Scientist: The target is the DUF86 domain-containing protein from Leptospira: MDNKVQYLNQIIEIIDTKVTTFKQNKSRMHTTNYTAEKQVLTRTIEDAIKLAEDIKPVPFSLISDLKALIKQL

The starting nanobody, numbered sequentially along its chain, is: QVQLVESGGGPVEAGGSLRLSCAASGRTFSPYAMAWFRQAPGKEREFLSVLKWLLGRTSIADSVKGRFTMSRDPAKITVYLQMNGLKPEDTAVYYCAAKKPGGSPGLTLPEDYDDWGQGTQVTVSS

Structure prediction before any mutation:
């Protein structure tokens, strides 16, 4: 019944952890590592948005927050 | 259905501190947001704090800003309310609430929330 929601929650927890770590370590990263990690994280968040758009009812507040998060990276 | 259980309430002297906890049973859902409200006798439920689960970002009502802090345990669906500098006017039943993903964007009204705990009593003596 809630497999899509459960899977989305797992991806959100991954994003939560990775964004937190990325922001904490940002000042200590070499430029190439920063760019690569930002790109991977952006892609992960974009994948979560796609999954969320397929959920009923559509979690539009969560989707908006995820899009804003990409902008803040 | 998520079941929310508050704990950590009780009697405390003015100026003291308490840490409230709210645990969700059934780890099948992460909420979109979790919040603390309180209700003093003869008053309406008052919004205190909200935490959006993504990144654990918090917002605190002006009336308790500087004294109350909301946080979460990232490993489980549990939120906390750290209450410092308690005053007799903080005496109330404190409620935890959870909002599922979707629905309206509001976060500060009781009707914005889908699930509620039974509440925990905080009594601040002079």
């Amino acid at each position: 019944m809630d497999n899509k929601v459960q899977y989305l929650n797992q991806i959100i927890e991954i994003i939560d952890t990775k964004v937190t770590t990325f922001k904490q370590n940002k000042s200590r990263m070499h430029t190439t590592n920063y760019t690569a990690e930002k790109q991977v994280l952006t892609r992960t968040i974009e994948d979560a948005i796609k999954l969320a758009e397929d959920i009923k009812p559509v979690p539009f507040s969560l989707i908006s927050d995820l899009k804003a998060l990409i902008k803040q990276l | 259905q998520v079941q929310l259980v508050e704990s950590g309430g009780g009697p405390v002297e003015a100026g003291g501190s308490l840490r409230l906890s709210c645990a969700a049973s059934g780890r099948t859902f992460s909420p979109y947001a979790m919040a603390w409200f309180r209700q003093a006798p003869g008053k309406e439920r008052e919004f205190l704090s909200v935490l959006k689960w993504l990144l654990g970002r918090t917002s605190i009502a002006d009336s308790v800003k500087g004294r109350f802090t909301m946080s979460r345990d990232p490993a489980k669906i549990t939120v906390y309310l750290q209450m410092n500098g308690l005053k007799p006017e903080d005496t109330a039943v404190y409620y935890c609430a959870a909002k599922k993903p979707g629905g309206s964007p509001g976060l500060t009204l009781p009707e914005d929330y889908d699930d509620w705990g039974q509440g925990t009593q905080v009594t601040v003596s002079s």

Colleague: None of these binders has been made or tested, so every structure and outcome is a prediction.

Scientist: What does G to D at position 103 do? This CDR3 glycine only grazes the target's S61.

Colleague: The ranking hardly moves, and the parent sequence stays. The aspartate has no reliable placement, so its contacts are unknown.

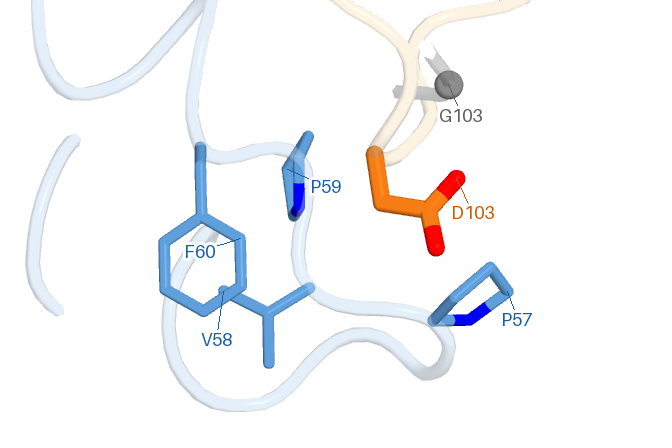
G to D at position 103 near target P57, V58, P59 and F60, with the old side chain gray, the new one orange and target residues blue. In every panel, a dashed line is a polar contact in that particular model; the text follows the consensus of the predictions, so the two can differ.

Scientist: In CDR2, L54 rests against the target's L66. How about L to S at position 54?

Colleague: That variant ranks worse, and its binding geometry is uncertain. Small, polar serine probably cannot replace a hydrophobic contact between two leucines.

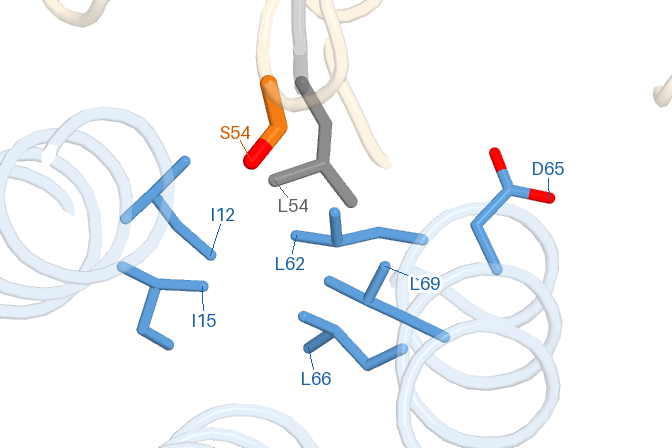
L to S at position 54, overlaid on the parent's pose, with target L62, D65, L66 and L69.

Scientist: And P to W at position 101? The CDR3 proline just brushes the target's P59.

Colleague: Predicted affinity is lower. No dependable pose emerges, but tryptophan may be too bulky for the space.

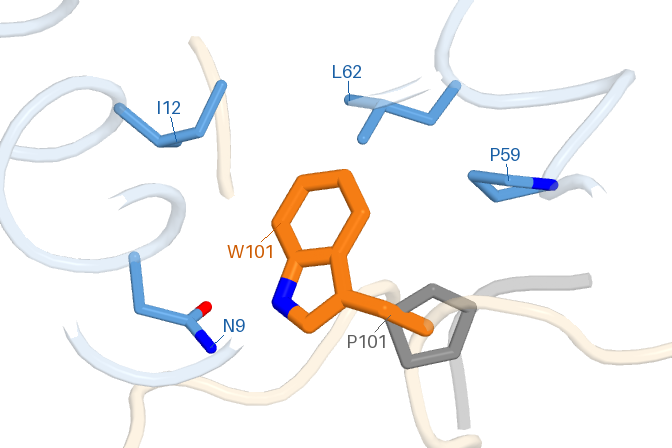
P to W at position 101, with target N9, I12, P59 and L62.

Scientist: L55 in CDR2 lies against target D16, V19 and L69, and its backbone hydrogen-bonds to D16. What about L to E at position 55?

Colleague: It ranks worse, with no clear pose. Glutamate would trade a nonpolar contact for a negative charge near D16, which plausibly repels it.

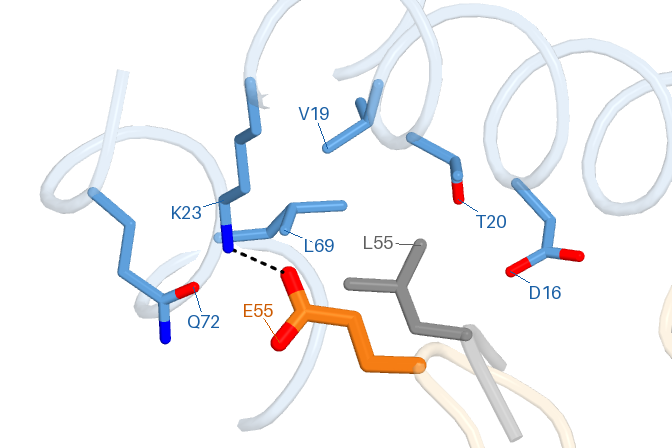
L to E at position 55, with target D16, V19, K23 and L69.

Scientist: Back at the leucine touching target L66, what comes of L to K at position 54?

Colleague: Lower predicted affinity, and an unresolved placement. Lysine is long but charged, so together with serine it suggests that this spot prefers a nonpolar side chain.

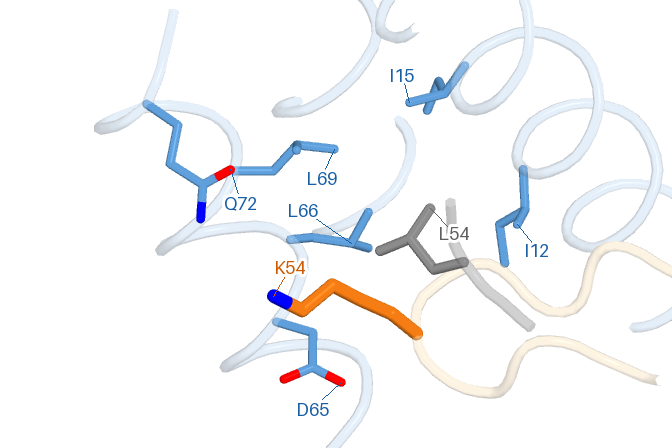
L to K at position 54, with target I12, I15, D65 and L66.

Scientist: Y32 in CDR1 sits against target S61 and L62 and hydrogen-bonds to D65. How does Y to T at position 32 fare?

Colleague: Worse than the parent sequence. The pose is doubtful, though threonine is likely too short to span those residues.

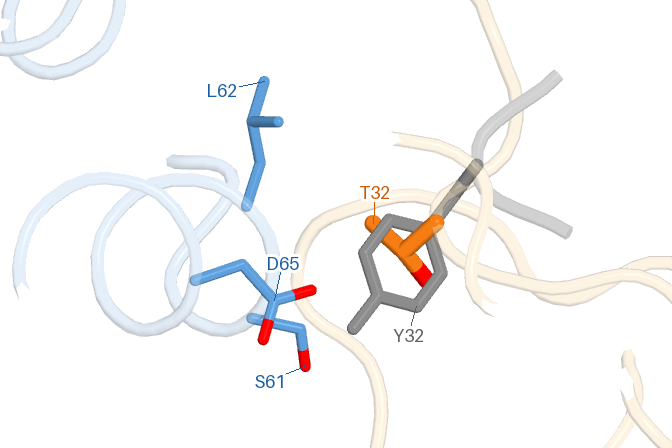
Y to T at position 32, with target S61, L62 and D65.

Scientist: Suppose we pair Y to E at position 32 with L to H at position 55, changing the contacts with target S61, L62 and D65, and with D16, V19 and L69.

Colleague: The pair ranks worse and cannot be placed with confidence. Glutamate may repel D65, and histidine is more polar than leucine, but their effects cannot be separated.

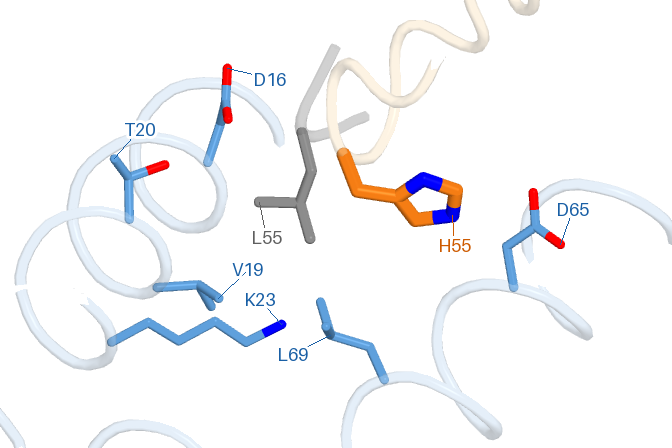
L to H at position 55, overlaid on the parent's pose, with target D16, V19 and L69.

Scientist: What about P to L at position 101, where proline skims the target's P59?

Colleague: Predicted affinity is far higher, and this becomes the parent sequence. L101 lightly touches target V5, L8, N9, P59 and L62. Leucine seems to fit this largely hydrophobic patch where the bigger, rigid tryptophan ring may not.

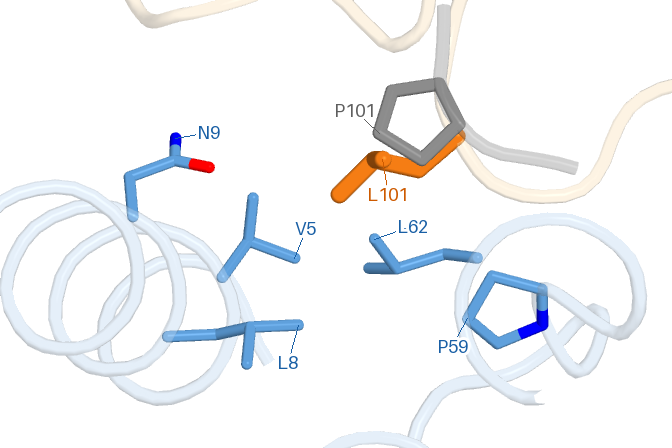
P to L at position 101, with target V5, L8, N9, P59 and L62.

Scientist: In this parent, F29 of CDR1 makes only glancing contact with target N9. What does F to L at position 29 give?

Colleague: A worse ranking, even though L29 settles against target V5 and Q6. The contacts don't explain the drop.

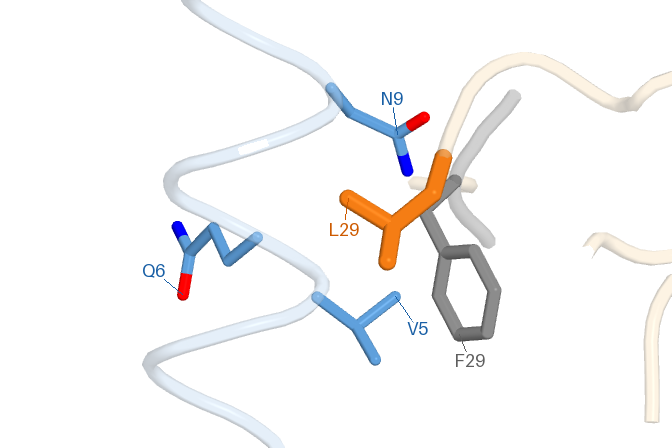
F to L at position 29, with target V5, Q6 and N9.

Scientist: And L to F at position 55? The leucine still meets target D16, V19 and L69.

Colleague: That ranks far worse, without a trustworthy pose. Phenylalanine is hydrophobic too, so leucine's size and shape probably matter along with its nonpolar character.

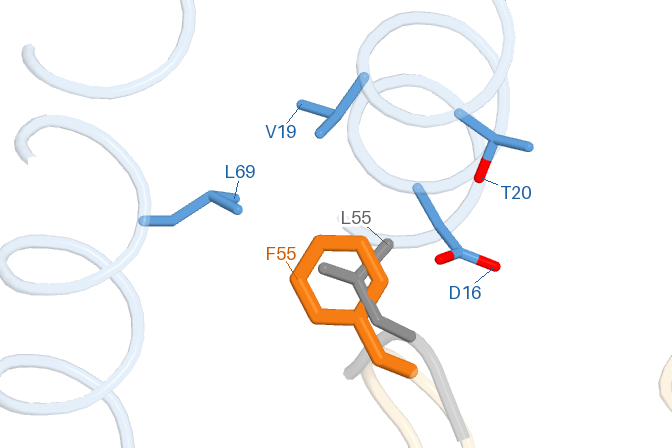
L to F at position 55, with target D16, V19, T20 and L69.

Scientist: S30 in CDR1 now has faint contact with target N9 and E13. What happens with S to L at position 30?

Colleague: The variant ranks far better and is carried forward. L30 nestles against target L8 and N9, likely burying helix surface that serine leaves exposed.

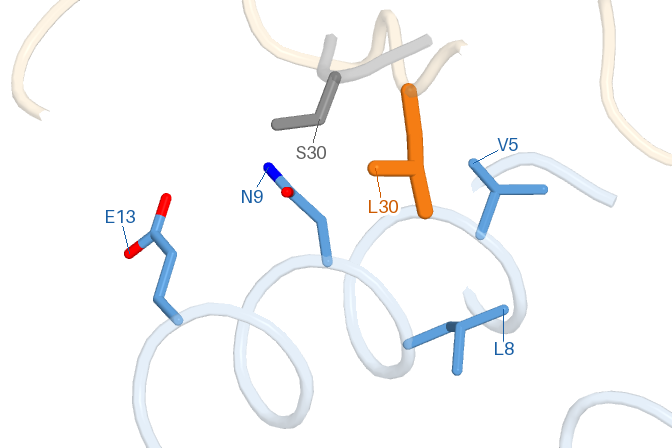
S to L at position 30, with target V5, L8, N9 and E13.

Scientist: How about Y to R at position 32? Tyrosine contacts target S61, L62 and D65, hydrogen-bonding to the aspartate.

Colleague: Predicted affinity is far lower, and the pose is uncertain. A positive charge near D65 is apparently not enough by itself to replace the ring.

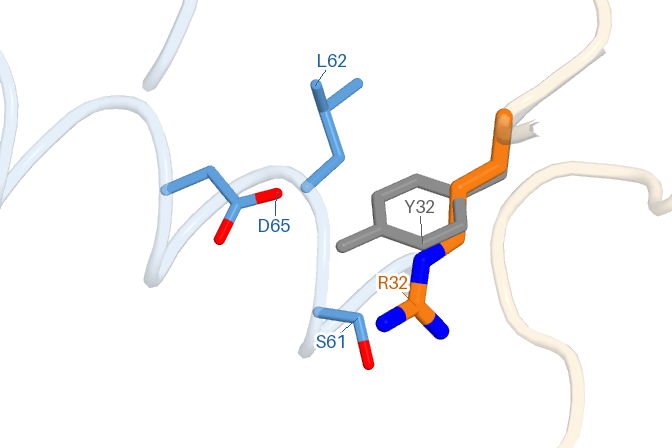
Y to R at position 32, overlaid on the parent's pose, with target S61, L62 and D65.

Scientist: And F to R at position 29, where the ring grazes target N9?

Colleague: It ranks far worse. R29 also only grazes N9, while the binder's L30 loses contact with target L8. Arginine may unsettle the loop without gaining a charged partner.

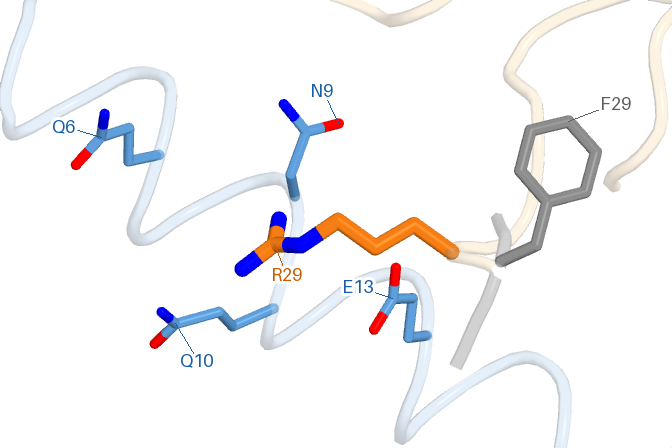
F to R at position 29, with the parent overlaid on the new pose, beside target Q6, N9, Q10 and E13.

Scientist: What if Y to R at position 32 comes with G to L at position 102? The tyrosine meets target S61, L62 and D65, and the CDR3 glycine brushes P57, V58 and P59.

Colleague: Together they rank better, and both enter the parent sequence. The pose shifts: L102 lies on target V5 and P59, while R32 touches S61 and L62 and forms a salt bridge with D65. The binder's L30 moves from target L8 and N9 to E13 and D16, F29 presses on N9, and L54 leaves L62. Since R32 alone ranks far worse, L102 may support a pose that accommodates it. No variant shows L102 alone.

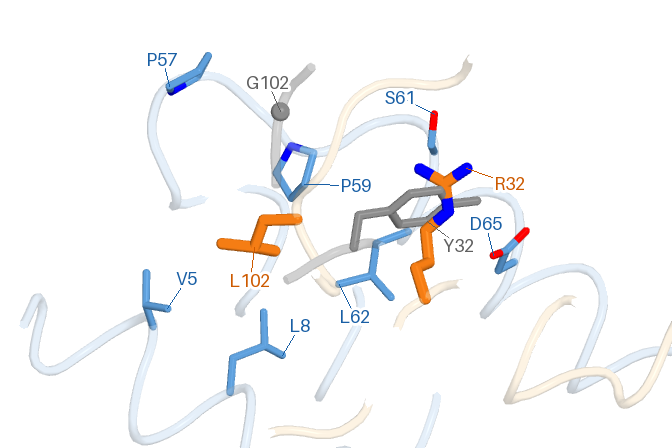
Y to R at position 32 and G to L at position 102, with target V5, P59, S61, L62 and D65.

Scientist: Consider R to V at position 27 with F to R at position 29, both in CDR1. R27 has no stable target contact, and F29 now touches M1 and N9.

Colleague: Predicted affinity is about the same, so neither mutation is kept. V27 has no lasting contact either. R29 touches N9 and forms a salt bridge with target E13, but R32 loses S61, so gains and losses may cancel. Both the parent and position 27 differ from the earlier R29 variant, so either could explain the milder result.

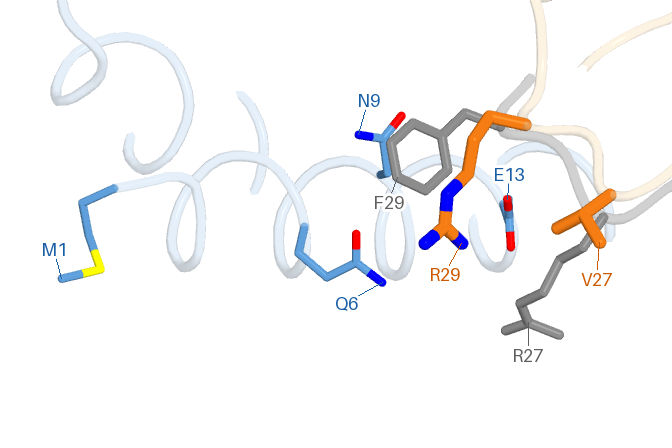
F to R at position 29 and R to V at position 27, with target M1, Q6, N9 and E13.

Scientist: K52 in CDR2 forms a salt bridge with target D65. What does K to S at position 52 do?

Colleague: The ranking is essentially unchanged, and K52 stays. Serine makes no persistent target contact, so the bridge seems dispensable, perhaps because R32 also pairs with D65.

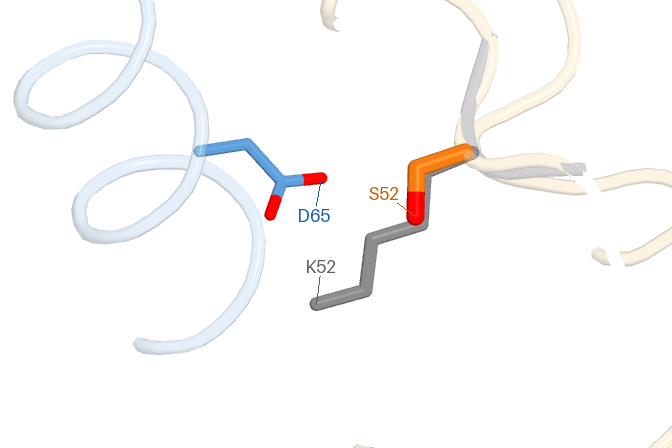
K to S at position 52, with target D65.

Scientist: Which design is best overall?

Colleague: The one with L30, R32, L101 and L102, which ranks far better than the start and has a confidently predicted interface: QVQLVESGGGPVEAGGSLRLSCAASGRTFLPRAMAWFRQAPGKEREFLSVLKWLLGRTSIADSVKGRFTMSRDPAKITVYLQMNGLKPEDTAVYYCAAKKLLGSPGLTLPEDYDDWGQGTQVTVSS

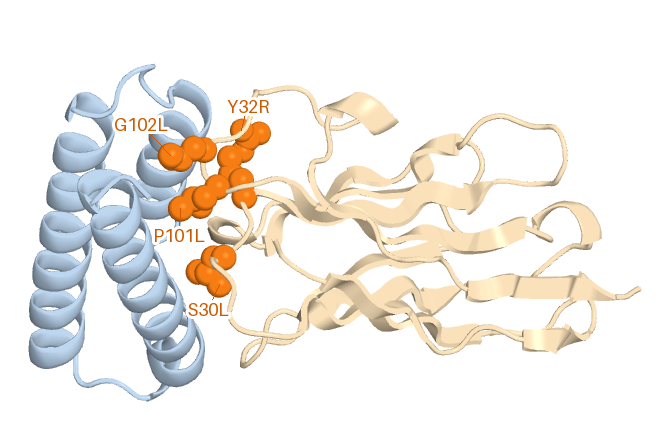
The whole final complex, with the target pale blue, the binder pale orange and side chains that differ from the start as orange spheres.

Scientist: So what does this target want from a binder?

Colleague: The predictions favor leucines laid against its mostly helical surface. In the final pose, the binder's L30 covers target I12, E13 and D16; L101 covers N9, I12 and L62; and L102 covers V5 and P59. L54 now meets I12 and D16, and L55 meets D65, A68, L69 and Q72, with a backbone hydrogen bond to Q72.

Polar partners serve the target's aspartates: the binder's R32 and K52 pair with D65, framework R72 pairs with D16, and W53 hydrogen-bonds to D16. Position 32 favors tyrosine, or arginine when L102 accompanies it, and phenylalanine remains a sound choice at 29.

The predictions argue against polar or charged replacements at 54 and 55, bulky rings at 55 and 101, and a short side chain at 32. An added salt bridge does not guarantee higher predicted affinity, and the clearest gains come from putting leucine where the binder makes only light contact.